# Fitting a nanobody to a helix-and-loop site on a bacterial 5'-nucleotidase

How do you grip a surface where flexible, charged lysine and glutamate side chains sit among small hydrophobic patches and exposed backbone groups? That is the problem at this site on a 5'-nucleotidase from the Bacillus cereus group. Burying a polar group costs it its water, so a binder has to balance greasy contact against hydrogen bonding.

Target sequence (possibly one domain of the enzyme): MHNWKVTGVDTHSSEHKAVVDLVNKGILEIPKTEDGKYTNIASINTKDAITKEEIVALSQKVNINPNQFNHVKTKGEFYKKLNKIIEKM

Starting nanobody: DVQLQASGGGSVQAGGSLRLSCVASQNVEDFILMGWYRQVPGSQRERVALIMKNSIKYAGSVEGRFTISRDNAKNSIYLQMNNLKPEDSAVYYCRAILGGQYWGQGTQVTVSS

Predicted complex (target, then binder):
Amino acid sequence: MHNWKVTGVDTHSSEHKAVVDLVNKGILEIPKTEDGKYTNIASINTKDAITKEEIVALSQKVNINPNQFNHVKTKGEFYKKLNKIIEKM
Amino acid sequence: DVQLQASGGGSVQAGGSLRLSCVASQNVEDFILMGWYRQVPGSQRERVALIMKNSIKYAGSVEGRFTISRDNAKNSIYLQMNNLKPEDSAVYYCRAILGGQYWGQGTQVTVSS
Repeated sequence: MHNWKVTGVDTHSSEHKAVVDLVNKGILEIPKTEDGKYTNIASINTKDAITKEEIVALSQKVNINPNQFNHVKTKGEFYKKLNKIIEKM
Repeated sequence: DVQLQASGGGSVQAGGSLRLSCVASQNVEDFILMGWYRQVPGSQRERVALIMKNSIKYAGSVEGRFTISRDNAKNSIYLQMNNLKPEDSAVYYCRAILGGQYWGQGTQVTVSS
């Protein structure tokens, strides 16, 4: 049952794949918006600005130096780069 | 602090099987990543198999022959190694990541032709 989606890019983009991969790996958590509500689907928008707080939190979770992300601006850019680094672990 | 203890190495003839175990000092489901790596003298440590929440990865050279698994009741991960080849001979290490990075002591695997 789907209770979340990726927005801001199409389903075939590398940013979409990175978000799905990170969720499947258990690294990125789906927002806690309630399932089953007709009008309320949790989403991750790749065009949203990434915060320093999230960069630090996720980097520490997987033992990566957060300064590797000094130049990313959006969630999509961040998740794409993060997933690439984890894939090389 | 997390401790990992690997065991199950040994000597076998080519075509044989071994099962490695890695016991963690805490629940293995809590780790973001656990896995097995191996190292031959004079080379860098190389990835063999990783296990994450809904994702398992293998090195191409072991895919179809090795199987990683997790047993939460025993706080362990395992590496079942089938159809072993001389090039699989190495010291095998288990690894875990949760905020920090943790390595077990190695266990020697020796495969003779």

All structures and outcomes here come from computation, not from experiment. Numbering runs sequentially along each chain rather than by an antibody scheme. Every swap is in the nanobody, and each variant is built on and compared with the incumbent, the best design so far.

## 1. Positions 33 and 55

The first variant swaps L to V at position 33 in CDR1 and S to G at position 55 in CDR2. L33 rests on target M89, while S55 grazes target N24 and K25.

The pair is predicted to impair binding severely, and no reliable complex emerges. Valine may be too short to reach M89, or glycine may loosen the loop.

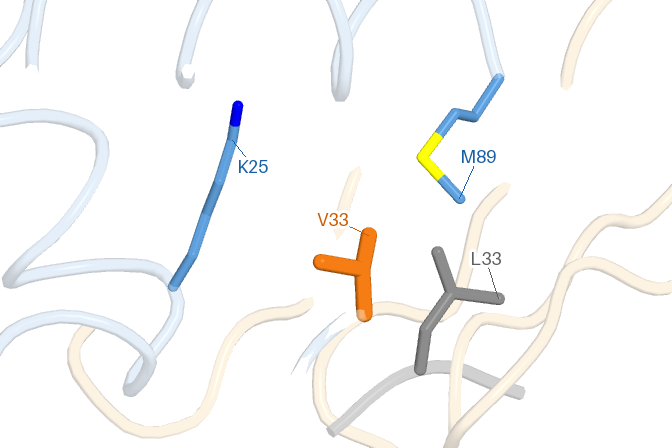
L to V at position 33 near target K25 and M89, with the old side chain gray, the new one orange and target residues blue. These views use one predicted model apiece and draw its polar contacts as dashes; a bond that most other predictions lack is treated as absent in the text.

## 2. Positions 50 and 99

Next come L to N at position 50 in CDR2 and G to P at position 99 in CDR3. L50 hardly reaches target M89, and G99 makes a backbone hydrogen bond with target K61.

These swaps are predicted to improve binding, making this the incumbent. N50 hydrogen-bonds to the M89 backbone, which a leucine side chain cannot do. P99 lies against K61 without the backbone bond, and binder M52 picks up target I27 and I86, although binder K53 loses its backbone bond to target K25. The new polar anchor plausibly helps, but neither swap is tested alone.

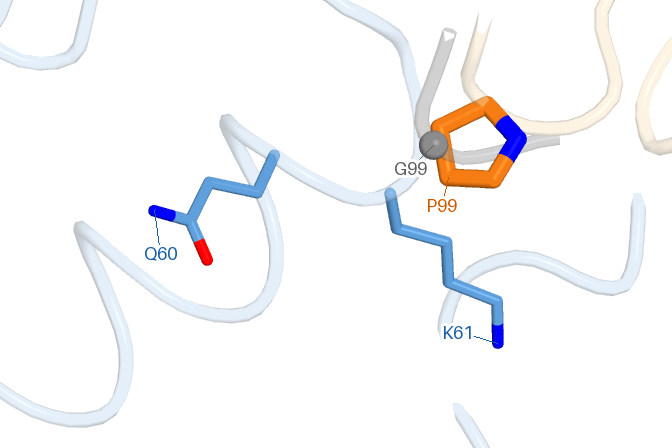
G to P at position 99, with target Q60 and K61.

## 3. Positions 32, 95 and 99

This variant combines I to L at position 32, R to S at position 95 and P to L at position 99. I32 (CDR1) and P99 both lean on target K61, and R95 brushes target M89.

Predicted binding is badly impaired, with no trustworthy pose. R95 may support CDR3 in ways its faint target contact conceals, though any of the swaps could contribute.

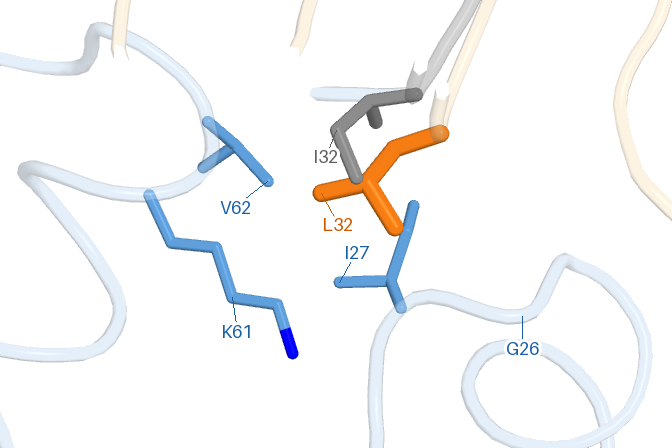
I to L at position 32, with target G26, I27, K61 and V62.

## 4. Positions 52 and 97

Here the swaps are M to S at position 52 and I to L at position 97. M52 spans target K25, I27 and I86, while I97 in CDR3 sits at the fringe of target K61, V62 and M89.

The model cannot place this variant and predicts greatly impaired binding. Serine probably leaves methionine's space unfilled, and leucine's different branching may also fit poorly.

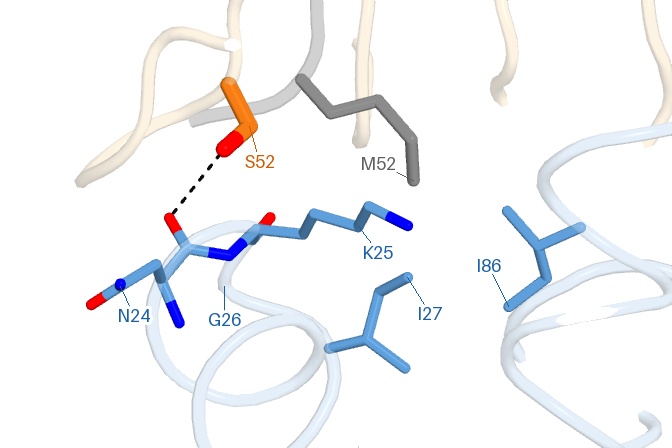
M to S at position 52, with target K25, I27 and I86.

## 5. Positions 32 and 53

I to V at position 32 accompanies K to I at position 53. I32 contacts target K61, and K53 in CDR2 lies over target K25 and G26.

The swaps are predicted to impair binding sharply. V32 adds target V62 and I53 adds target I27, but binder M52 moves from K25 to target M89, and binder N54 trades its backbone bond with target N24 for one with K25. The shifted CDR2 seems to cost more than the added hydrophobic contact returns.

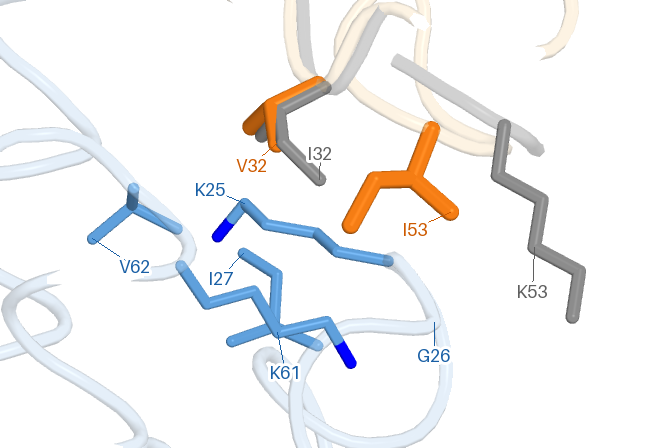
K to I at position 53 and I to V at position 32, with the old binder laid onto the new pose near target K25, I27, K61 and V62.

## 6. Positions 32, 57 and 99

The swaps are I to L at position 32, K to I at position 57 and P to G at position 99. I32 and P99 touch target K61, and K57 in CDR2 forms a salt bridge with target E87.

The combination is predicted to improve binding and takes over as incumbent, retaining N50. L32 reaches target I27 as well as K61, and I57 rests against E87. The backbone bonds from G99 to K61 and from binder K53 to target K25 return, while binder M52 releases I27 and target I86. Those bonds may explain the gain, and the salt bridge appears dispensable. L32 alone is now an unlikely explanation for variant 3.

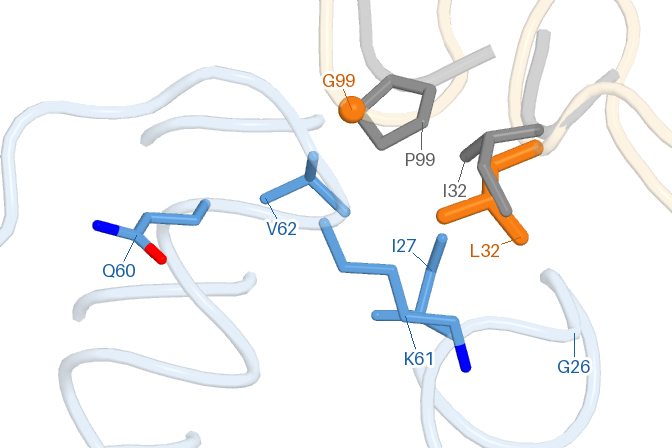
I to L at position 32 and P to G at position 99, with target I27, K61 and V62.

## 7. Positions 54 and 97

Now N to L at position 54 joins I to L at position 97. N54 nestles against target N24 with a backbone hydrogen bond, and I97 contacts target V62.

Binding is predicted to be heavily impaired, and no dependable pose is found. Leucine may suit the polar spot at N24 poorly, but L97, shared with variant 4, is equally suspect.

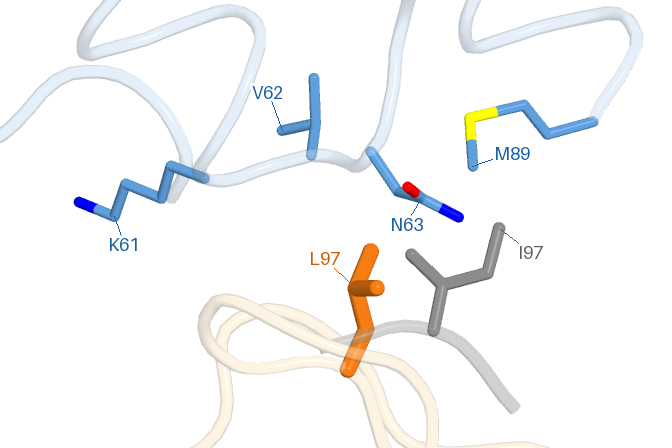
I to L at position 97, with target K61, V62, N63 and M89.

## 8. Positions 50, 57 and 98

This variant takes N to L at position 50, I to Y at position 57 and L to Q at position 98. N50 bonds to the backbone of target M89, I57 touches target E87, and L98 skims target K61.

The prediction is a large impairment of binding, without a credible complex. Leucine cannot supply N50's hydrogen bond, but the starting design docks with L50, so Y57 or Q98 probably contributes.

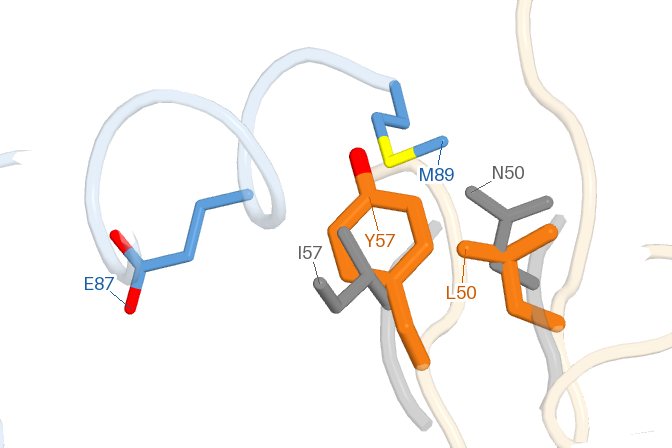
I to Y at position 57 and N to L at position 50, with target E87 and M89.

## 9. Positions 32 and 99

L to F at position 32 comes with G to Y at position 99. L32 touches target I27 and K61, while G99 offers only its backbone bond to K61.

Together they are predicted to improve binding, and both enter the incumbent. F32 settles on target V62 and I86. Y99 keeps the backbone bond and adds contact with target Q60 and K61, and binder L98 also closes on K61. Likely one ring covers a hydrophobic patch while the other lies along the carbon stretches of polar side chains.

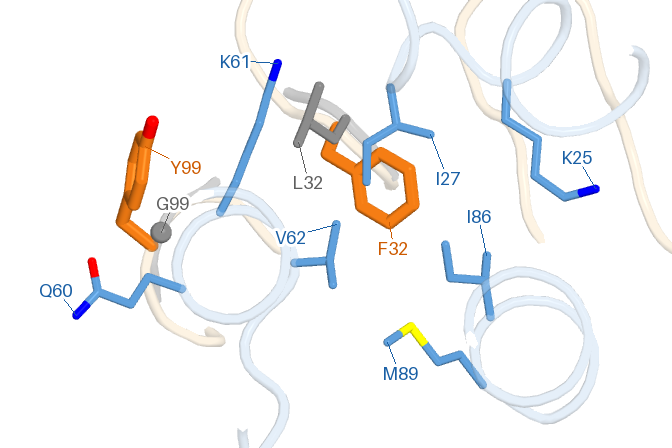
L to F at position 32 and G to Y at position 99, with target I27, Q60, K61, V62 and I86.

## 10. Positions 54 and 100

The next pair is N to R at position 54 and G to S at position 100. N54 holds target N24, and G100 in CDR3 just brushes target Q60 and N63.

Predicted binding is essentially unchanged, so the incumbent stays. R54 preserves both the contact and the backbone bond with N24, and S100 remains peripheral. A backbone bond can evidently survive a very different side chain.

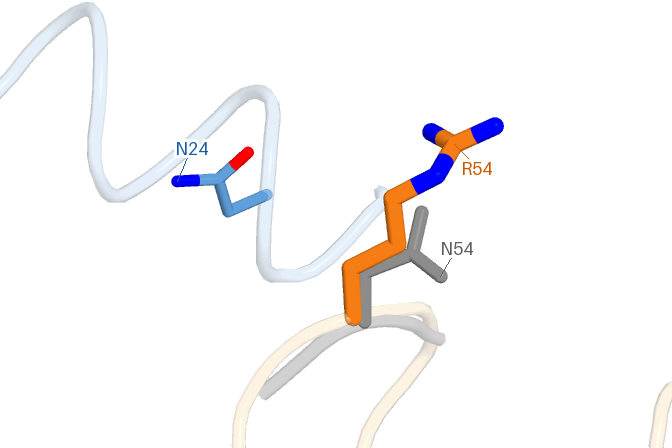
N to R at position 54, with target N24.

## 11. Positions 54 and 98

N to D at position 54 is paired with L to V at position 98. N54 is bonded to target N24, and L98 now lies against target K61.

This is predicted to impair binding drastically, leaving no convincing pose. Negative charge may be unwelcome where asparagine and arginine fit, or valine may fall short of K61.

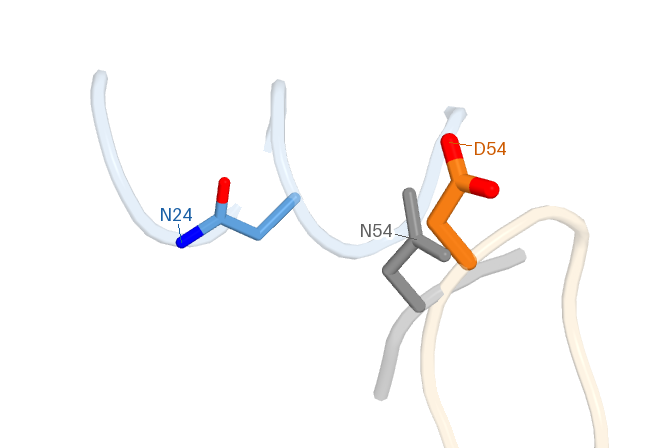
N to D at position 54, with target N24.

## 12. Positions 52, 55 and 101

Here we have M to E at position 52, S to Q at position 55 and Q to S at position 101. M52 and S55 both press on target K25, while Q101 grazes target N63.

No reliable pose results, and predicted binding is greatly impaired. Glutamate beside lysine looks attractive, but position 52 may need nonpolar bulk, which would also fit the serine result. The other swaps cloud that inference.

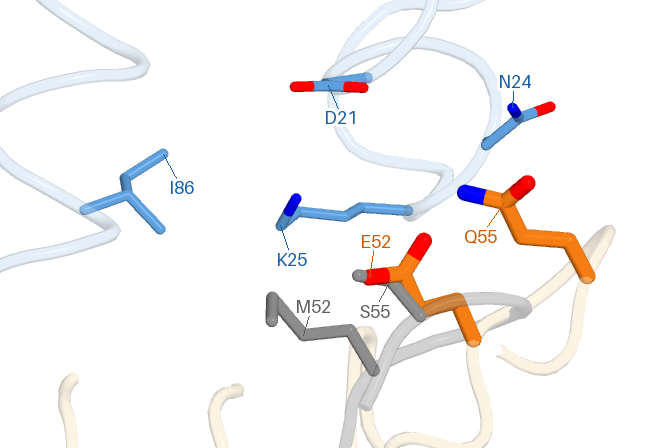
M to E at position 52 and S to Q at position 55, with target D21, N24, K25 and I86.

## 13. Positions 33, 53 and 100

This one carries L to P at position 33, K to E at position 53 and G to S at position 100. L33 covers target M89, K53 touches target G26, and G100 sits loosely near target Q60 and N63.

The set is predicted to impair binding severely and yields no dependable complex. Since S100 is tolerated in variant 10, suspicion falls on proline distorting the backbone or on the charge reversal.

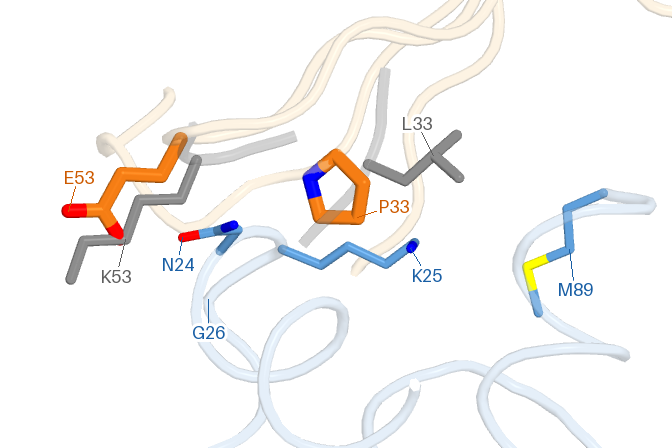
L to P at position 33 and K to E at position 53, laid onto the earlier design's pose near target K25, G26 and M89.

## 14. Positions 32, 52 and 57

The swaps are F to G at position 32, M to E at position 52 and I to Y at position 57. F32 contacts target V62 and I86, M52 target K25, and I57 target E87.

Computed binding is badly impaired, and the placement is unreliable. Glycine presumably leaves the hydrophobic patch bare, though E52 and Y57 have each appeared in another large loss.

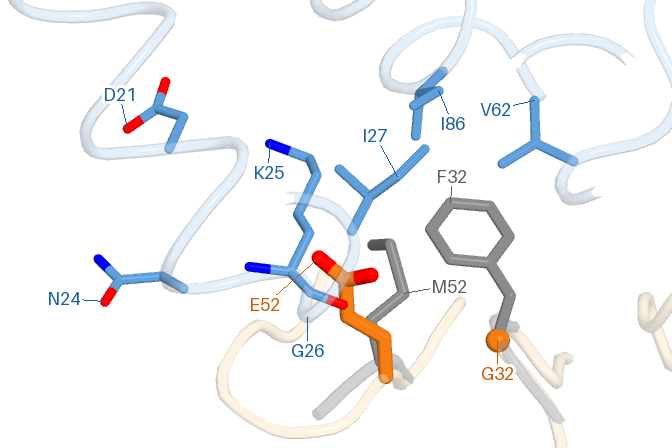
F to G at position 32 and M to E at position 52, laid onto the earlier design's pose near target K25, V62 and I86.

## 15. Positions 55 and 99

S to T at position 55 goes with Y to A at position 99. S55 touches target K25, and Y99 lies across target Q60 and K61.

The pair is predicted to impair binding. T55 still meets K25 and A99 keeps the backbone bond to K61, but the ring's contacts disappear, as does binder L98's contact with K61. The missing ring is the likelier cause.

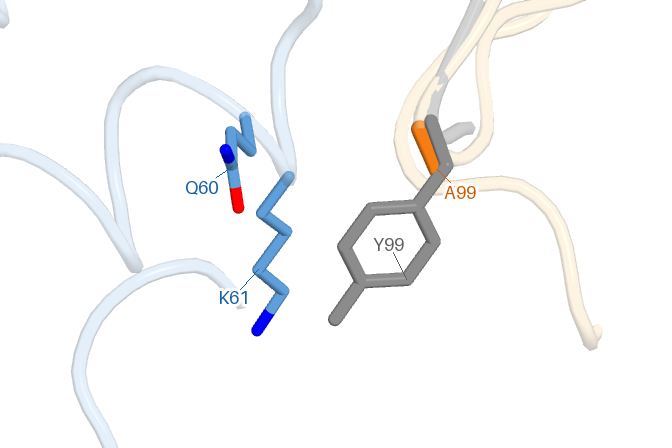
Y to A at position 99, with target Q60 and K61.

## 16. Positions 57 and 99

Next are I to V at position 57 and Y to N at position 99. I57 leans on target E87, and Y99 on target Q60 and K61.

Predicted binding is impaired here too. V57 has no stable target contact, and N99 retains only the backbone bond. Alongside the alanine result, this suggests that tyrosine's ring adds something beyond that bond, though the shorter valine may share the blame.

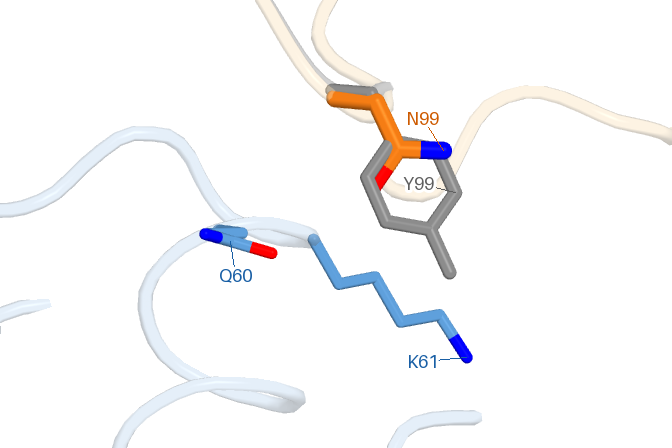
Y to N at position 99, with target Q60 and K61.

## 17. Positions 55 and 97

This variant swaps S to Y at position 55 and I to F at position 97. S55 contacts target K25, and I97 contacts target V62.

These swaps are predicted to impair binding. Y55 spreads over target D21, N24 and K25 and hydrogen-bonds to target E87. F97 leaves V62 for target M89, which binder F32 now touches too. The richer contacts do not explain the loss, although isoleucine's fit against V62 may matter.

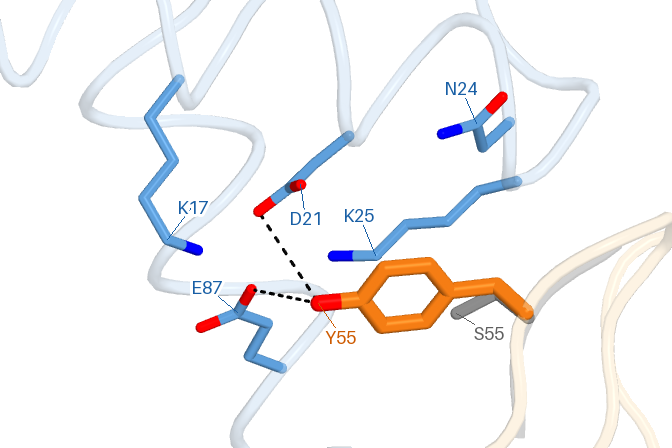
S to Y at position 55, with target D21, N24, K25 and E87.

## 18. Positions 32 and 33

F to Y at position 32 is combined with L to Q at position 33. F32 sits on target V62 and I86, and L33 on target M89.

A large impairment of binding is predicted, with no credible pose. Both swaps bring polar groups to hydrophobic contacts, where they probably shed water without finding partners.

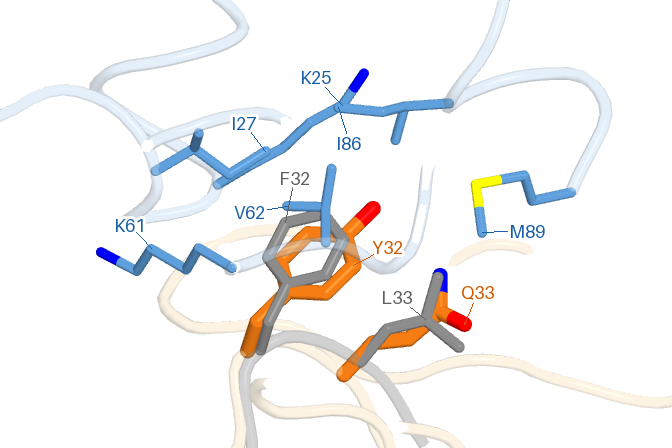
F to Y at position 32 and L to Q at position 33, with target V62, I86 and M89.

## 19. Positions 53 and 101

Here K to Y at position 53 joins Q to T at position 101. K53 touches target G26, and Q101 only skims target N63.

The variant is predicted to impair binding. Y53 adds target I27 and K61, hydrogen-bonding to the latter, and T101 bonds to N63. However, binder N54 leaves target N24 for K25, and binder I57 loses target E87. As in variant 5, replacing K53 may pull CDR2 out of position.

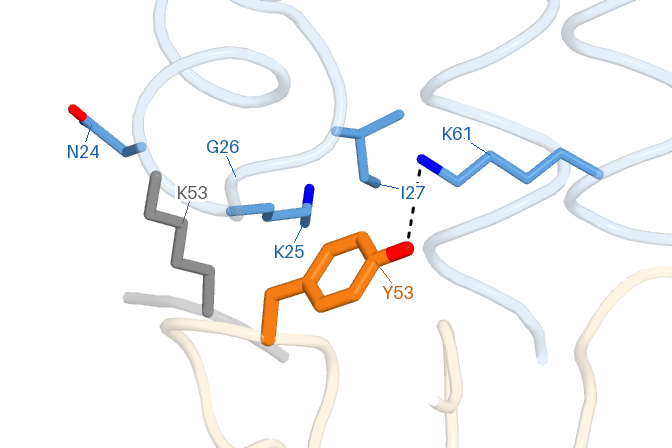
K to Y at position 53, with target N24, K25, G26, I27 and K61.

## What this target wants

The best design is variant 9, which differs from the start by I to F at position 32, L to N at position 50, K to I at position 57 and G to Y at position 99. It is predicted to bind far better than the start, with moderate confidence in the modelled interface.

Final nanobody: DVQLQASGGGSVQAGGSLRLSCVASQNVEDFFLMGWYRQVPGSQRERVANIMKNSIIYAGSVEGRFTISRDNAKNSIYLQMNNLKPEDSAVYYCRAILYGQYWGQGTQVTVSS

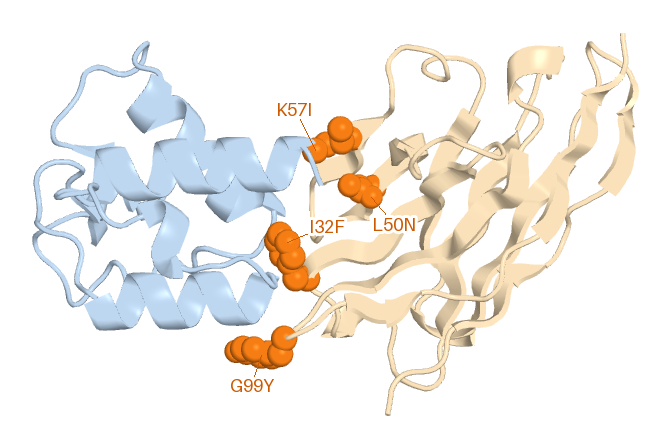
The final complex, with the target pale blue, the binder pale orange and the side chains that differ from the start as orange spheres.

The predictions favor nonpolar side chains over the target's hydrophobic patch: binder F32 on V62 and I86, L33 on M89, and I97 on V62. They also favor polar partners for the target's backbone, with binder N50 and framework Y37 bonding to M89, and framework R47 to E87 and M89.

Around the patch, the favored binder residues lie against the target's long polar side chains: M52 and a small S55 on K25, I57 on E87, L98 on K61, and Y99 on Q60 and K61. Positions 54 and 99 should keep their backbone bonds to target N24 and K61, with asparagine or arginine at 54 and lysine beside it at 53.

Because swaps come in groups, the warnings are provisional. The predictions argue against shrinking or adding polarity at binder positions 32, 33 and 52, placing acids at 52 to 54, replacing I97, or gaining contacts at the price of shifting CDR2 away from target N24.